# A nanobody on the RRM domain of nuclear RNA export factor 5

The surface this nanobody covers is a helix and its neighbouring loops on the RRM domain of human nuclear RNA export factor 5. Every structure and binding outcome here is computed rather than measured.

Target: WFKVTIPYGIKYDKAWLMNSIQSNCSVPFTPVDFHYIRNRACFFVQVASAASALKDVSYKIYDDENQKICIFVSHFTAPY

Starting binder: EVQLLESGGGEVQPGGSLRLSCAASGFTLGNYRMSWYRQAPGKQREWVSTILGLGSTSYAESVKGRFTISRDNAKNTLYLQMSSLRAEDTAVYYCATIRLELIPGDRFTRKYYWGQGTLVTVKP

Co-folded model of the target and the binder:
């Protein structure tokens, strides 16, 4: 599994955030266990190719304030 | 509401060209991952081409060098320029987008939105 973390992700609508990333991800993904921790949005993906594609779009997606969205991806054994 | 409407299909001779259009409504097409698919009679729907929100393009091997995906954001329209058409390109062509929908329990599911399709016939 891979853990995906988006700093300050709490400021974004869940559906908007996931679809903005999906629209620019070369590999389609389904986020698992989407949740907020403090100001961060977090979710998991199981497939390594999806994790790689998510890492590749970090700092490439603009929000409505014209700021780039940061995406961190780390290896994770299991979300549960 | 997301709607996709394909047009530009028709009959063409082998080696000919057609340009397909997909008019989008209910969303801004240029911000989203857009794809073309096709389905020949009696076959499963197959992927043809994708353009990402940032503009990167990709193609199925069977159409590389012959088909070009593009979009016009001012017209909110996706295009597929087809050239060097062959009999095996005969199919109903669909534009599509994929969306993540939120369902109960803060879970996401993937949903495809499809147009109605436009028929391309390459005469033998």
């Amino acid at each position: 599994w891979f853990k995906v973390t988006i700093p300050y992700g709490i400021k974004y609508d869940k559906a908007w955030l996931m679809n903005s990333i999906q629209s620019n991800c070369s590999v389609p993904f389904t986020p698992v266990d989407f949740h907020y921790i403090r100001n961060r949005a977090c979710f998991f993906v199981q497939v390594a190719s999806a994790a790689s594609a998510l890492k590749d779009v970090s700092y490439k997606i603009y929000d409505d304030e014209n700021q780039k969205i940061c995406i961190f991806v780390s290896h994770f054994t299991a979300p549960y | 509401e997301v709607q996709l409407l394909e047009s530009g299909g028709g009959e063409v001779q082998p080696g000919g060209s057609l340009r397909l259009s997909c008019a989008a409504s209910g969303f801004t097409l240029g911000n989203y991952r857009m794809s073309w698919y096709r389905q020949a009679p009696g076959k499963q729907r197959e992927w043809v081409s994708t353009i990402l929100g940032l503009g990167s393009t990709s193609y199925a091997e069977s159409v590389k060098g012959r088909f070009t995906i593009s979009r016009d954001n001012a017209k909110n329209t996706l295009y597929l320029q087809m050239s060097s058409l062959r009999a095996e390109d005969t199919a109903v062509y669909y534009c599509a987008t994929i969306r993540l929908e939120l369902i109960p329990g803060d879970r996401f599911t993937r949903k495809y939105y499809w147009g109605q399709g436009t028929l391309v016939t390459v005469k033998p």

Numbering is sequential along each chain, with no antibody scheme applied. Each trial modifies the template, the best design so far.

## CDR2 and CDR3 along the target helix

Q: Is G53S likely to make the binder stickier?

A: Yes, it is predicted to be stickier. In CDR2, Ser53 keeps glycine's backbone hydrogen bond with target Ser23 and adds packing against it, though a hydrogen bond to target Asn24 disappears. The small side chain probably fills spare room at the helix's end. G53S joins the template.

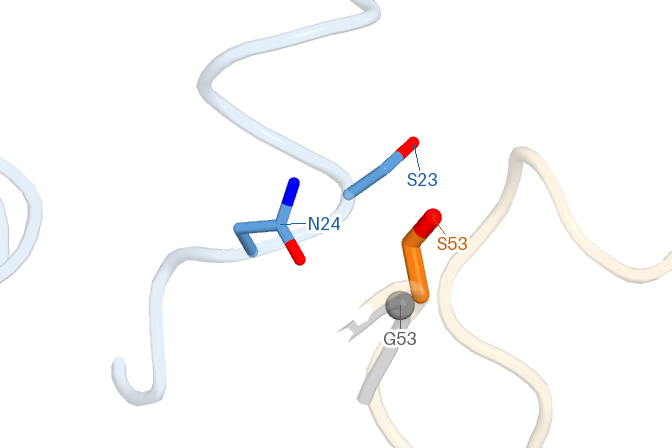
G53S beside target Ser23 and Asn24, with the old residue gray, the new orange and the target's residues blue. Only one of the repeated predictions is pictured each time, with dashes for its possible hydrogen bonds; the text goes by what most predictions agree on, which may be fewer bonds.

Q: Is binding lost with L54R/F108S?

A: Yes, predicted binding declines sharply. Binder Leu54 rests against target Asn24 and Lys60, while Phe108 in CDR3 covers target Lys14, Ala15, Met18, Pro31 and Phe34. The variant cannot be placed reliably. Serine may be too small and polar for that largely hydrophobic patch, and arginine may repel Lys60, but their effects are not separated.

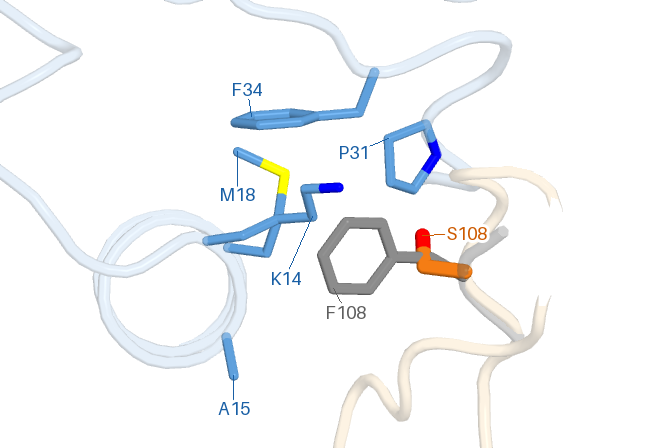
F108S with target Lys14, Ala15, Met18, Pro31 and Phe34.

Q: Does E101I compromise recognition of the target?

A: Yes, predicted recognition is badly compromised. Glu101 in CDR3 has no consistent target partner, yet the isoleucine variant finds no convincing binding position. The contacts do not explain this; an effect on loop shape is possible.

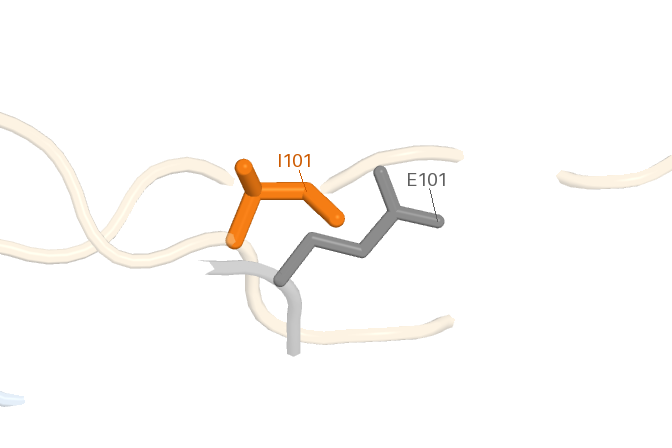
E101I overlaid on the template's pose, with no target residue near enough to draw.

Q: Is L52F/L102V worth making?

A: Probably not; binding is predicted to fall steeply. Binder Leu52 lies against target Asn24, Cys25 and Ser26, and binder Leu102 against target Lys14. The variant's placement is uncertain. The ring might crowd the first site, or the shorter valine might fail to reach the second.

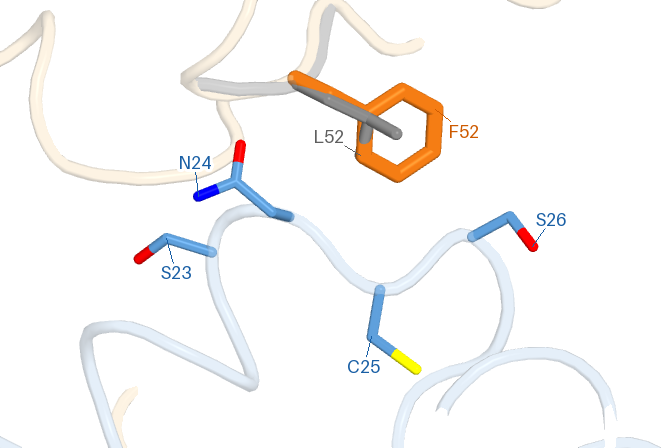
L52F overlaid on the template's pose, near target Ser23, Asn24, Cys25 and Ser26.

Q: Where does R33Q/L102E stand relative to the template?

A: Far behind in predicted binding. In CDR1, Arg33 packs against target Gln22, Ser23 and Pro28 and hydrogen-bonds to the backbone of Cys25 and Ser26. Gln33 bonds to the target backbone at Gln22 and Cys25 but packs only against Ser23. Binder Glu102 gains a salt bridge to target Lys14, while binder Asp106 approaches the like-charged target Asp33. Lost packing and repulsion may outweigh the new bonds.

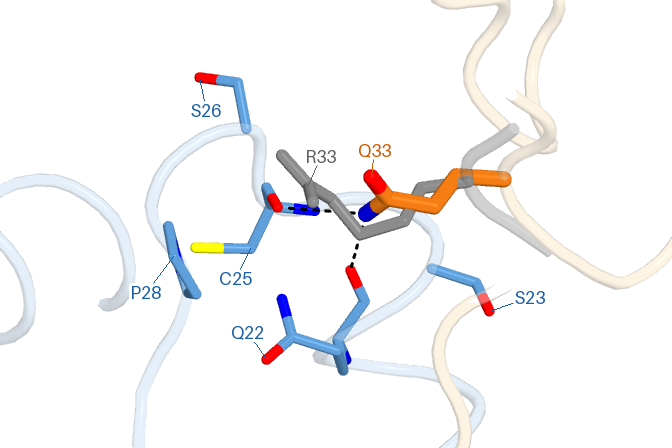
R33Q with target Gln22, Ser23, Cys25, Ser26 and Pro28.

## The patch around target Met18

Q: Is F108Y likely to make the binder stickier?

A: No, it is predicted to be much less sticky. Tyrosine adds only a hydroxyl to the ring lying against target Met18 and Phe34, yet no dependable arrangement of the complex emerges. This greasy patch may accommodate a polar group poorly.

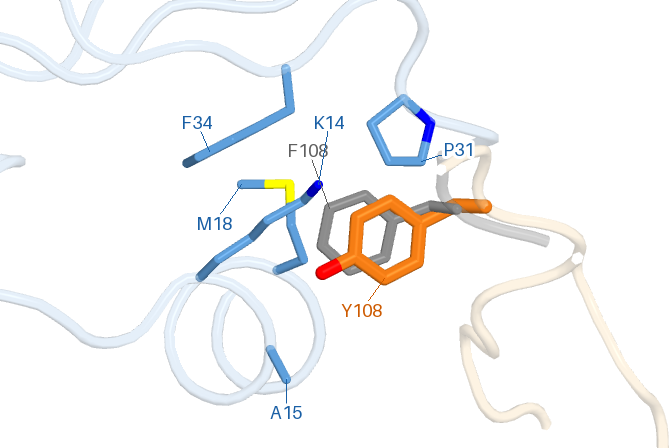
F108Y with target Lys14, Ala15, Met18, Pro31 and Phe34.

Q: Is binding lost with L100N?

A: Yes, a large decline is predicted. Leu100 in CDR3 nestles among target Met18, Gln22, Phe29 and Pro31, with a backbone hydrogen bond to Asn19. The variant has no reliable placement. Asparagine is similar in size but polar, so leucine's hydrophobic character probably matters.

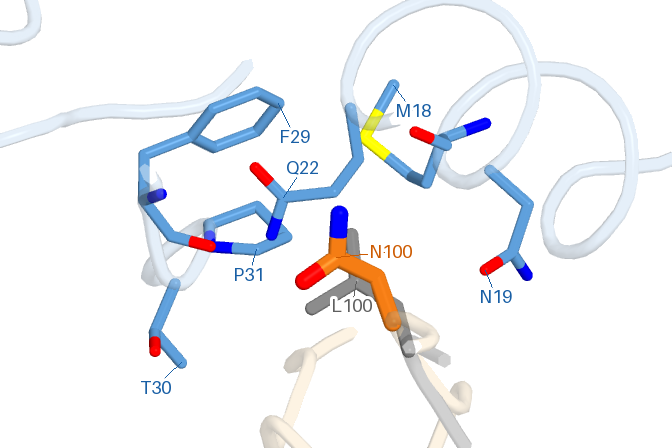
L100N overlaid on the template's pose, near target Met18, Asn19, Gln22, Phe29 and Pro31.

## Around target Ser23 and Pro28

Q: Does R110F compromise recognition?

A: Yes, modelled recognition suffers. Arg110 in CDR3 touches target Pro28 and hydrogen-bonds to its backbone. Phenylalanine contacts target Gln22, Pro28 and Phe29 but cannot make that bond, and binder Arg33, Leu52 and Leu100 each lose some packing. The rigid ring may unsettle its neighbours.

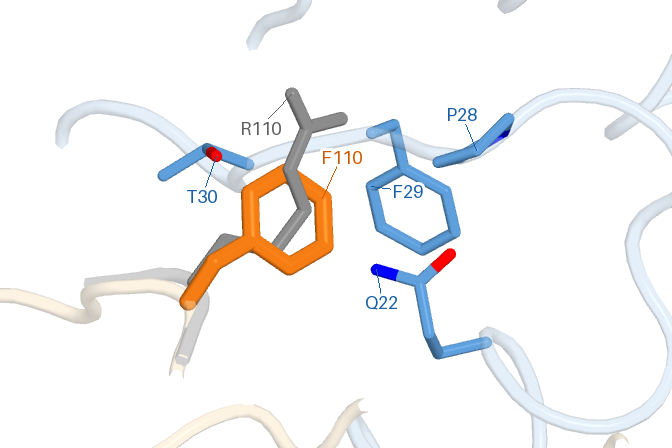
R110F with target Gln22, Pro28, Phe29 and Thr30.

Q: How about R33V: is it worth it?

A: Probably not; binding is predicted to fall. Binder Val33 touches only target Ser23, giving up arginine's packing on Gln22 and Pro28 and its hydrogen bonds to the loop backbone. Valine's short, nonpolar side chain seems ill suited to reaching those carbonyls.

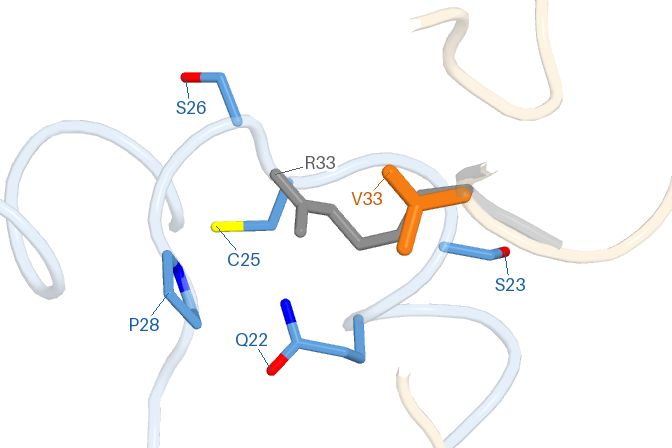
R33V with target Gln22, Ser23, Cys25, Ser26 and Pro28.

Q: Where does N31D/D106G stand against the template?

A: Behind it in predicted binding. In CDR1, Asp31 keeps asparagine's backbone hydrogen bond to target Ser23. In CDR3, Gly106 loses the salt bridge to target Lys14. That loss is a plausible cause, though this trial does not isolate it.

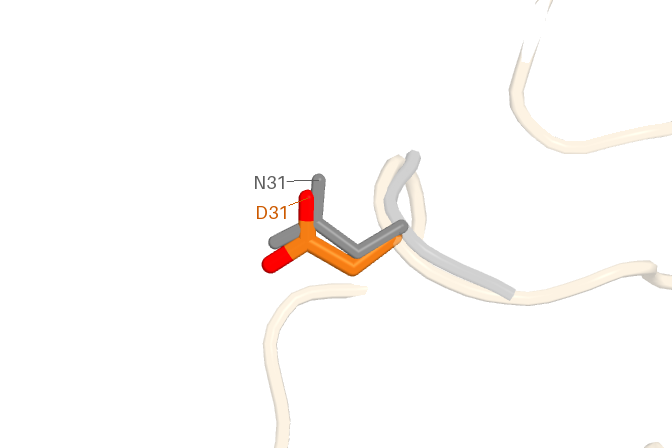
N31D, with no target residue near enough to draw.

Q: Is Y32A/R110F likely to make the binder stickier?

A: No, it is expected to be far less sticky. Binder Tyr32 only grazes target Asn19 and Ser23, binder Arg110 bonds to target Pro28, and the variant cannot be positioned with confidence. R110F alone costs less, which suggests that the tyrosine contributes too, perhaps by supporting CDR1.

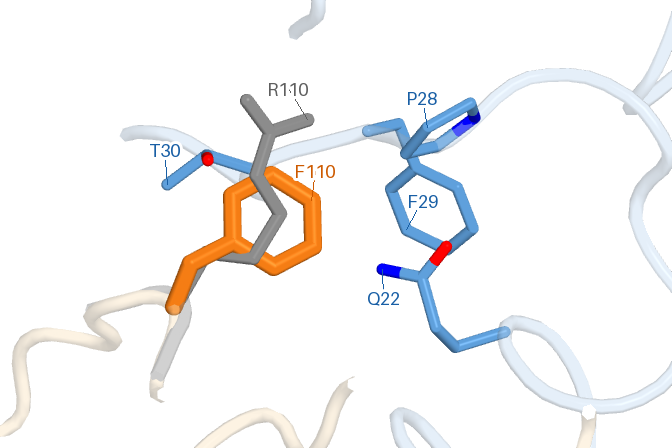
R110F, from the paired substitution, with target Gln22, Pro28, Phe29 and Thr30.

Q: Is binding lost with I103L/R110V?

A: No, a gain is predicted. Binder position 103 makes no lasting target contact before or after. Val110 trades arginine's hold on target Pro28 for packing against Thr30. Binder Ile98 and Asp106 gain packing on target Gln22 and Lys14 respectively, while binder Arg33 and Leu100 lose some. Compact valine may let CDR3 settle better, but neither substitution can take sole credit. Both join the template.

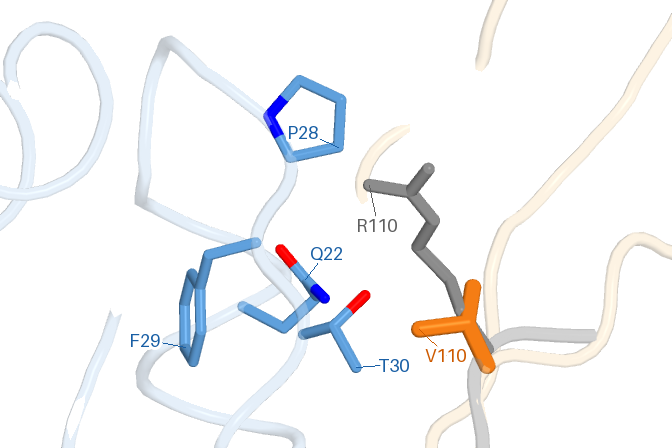
R110V with target Gln22, Pro28, Phe29 and Thr30.

## The helix face at target Lys14 and Asn19

Q: Does Y32R/L100I compromise recognition?

A: Yes, severely, according to the prediction. Binder Tyr32 now packs against target Asn19, whereas Arg32 merely brushes Ser23. Binder Ile100 keeps leucine's contacts and adds target Phe29, but binder Leu102 and Phe108 lose touch with target Lys14 and Ala15 respectively. Either the missing ring or isoleucine's different branching could shift the loops.

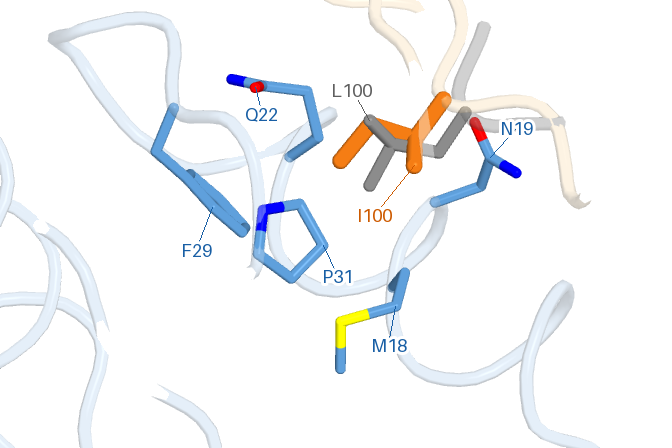
L100I with target Met18, Asn19, Gln22, Phe29 and Pro31.

Q: Is R99I worth making?

A: Probably, yes; a gain in binding is predicted. Both residues at this CDR3 position only skim target Asn19. Elsewhere, binder Arg33 gains a backbone hydrogen bond to target Ser23 and loses its bond to Ser26. These shifts do not clearly explain the gain. R99I joins the template.

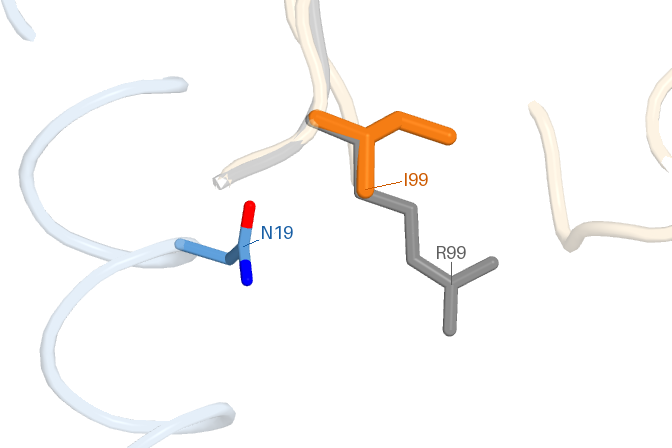
R99I beside target Asn19.

Q: Where does F108Y stand against this updated template?

A: Far behind in predicted binding. Binder Tyr108 hydrogen-bonds to the backbone of target Lys14 and picks up Pro31, but loses Ala15. As in the earlier trial, the hydroxyl appears costly to accommodate, even when it finds a partner.

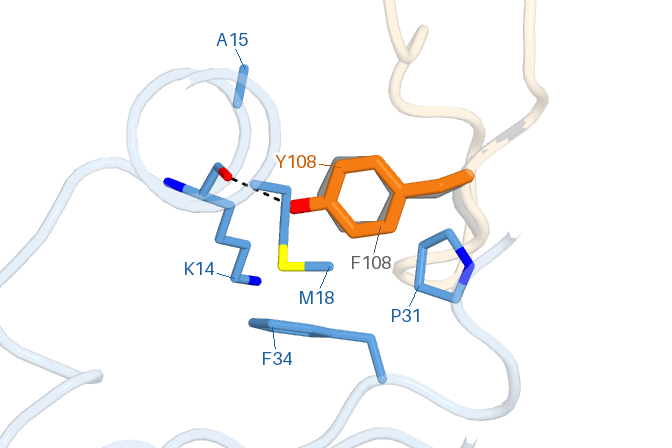
F108Y with target Lys14, Ala15, Met18, Pro31 and Phe34.

Q: Is D106A likely to make the binder stickier?

A: No, it is predicted to be less sticky. Binder Asp106 packs against target Lys14 and forms a salt bridge with it; alanine does neither and scarcely reaches target Phe34. Together with N31D/D106G, this suggests that the charge pair helps.

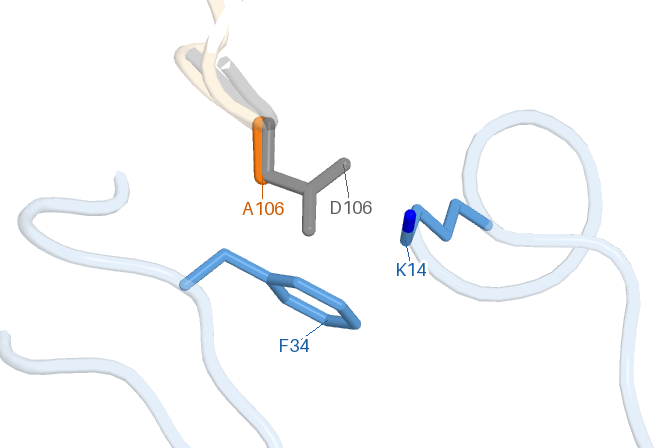
D106A with target Lys14 and Phe34.

## The whole interface

The best design carries G53S/R99I/I103L/R110V. Its predicted binding is far better than the starting binder's, and its interface is modelled with confidence.

Best binder: EVQLLESGGGEVQPGGSLRLSCAASGFTLGNYRMSWYRQAPGKQREWVSTILSLGSTSYAESVKGRFTISRDNAKNTLYLQMSSLRAEDTAVYYCATIILELLPGDRFTVKYYWGQGTLVTVKP

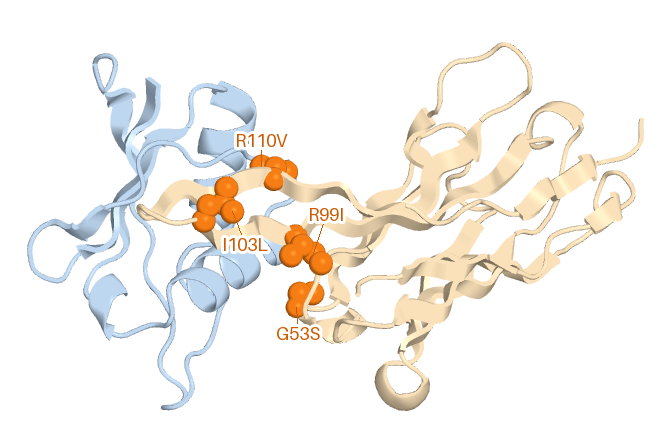
The final complex, with the target pale blue, the binder pale orange and side chains that differ from the start as orange spheres.

What does this target want? The predictions favor hydrophobic side chains over the patch around its Met18, supplied by binder Leu100 and Phe108, and an acidic partner for its Lys14, supplied by binder Asp106. Where the helix runs into the loop, they favor the binder's long, hydrogen-bonding Arg33 and small Ser53. Binder Ile99 and Glu101 are also preferred, despite little or no direct contact.

Support for the binder's compact Val110, its Tyr32 and its leucines at 52, 54, 102 and 103 is less direct, since it comes from paired substitutions.

On the binder, the predictions argue against polar groups at 100 or 108, a bulky ring at 110, a shorter side chain at 33, and removing the acid at 101 or 106.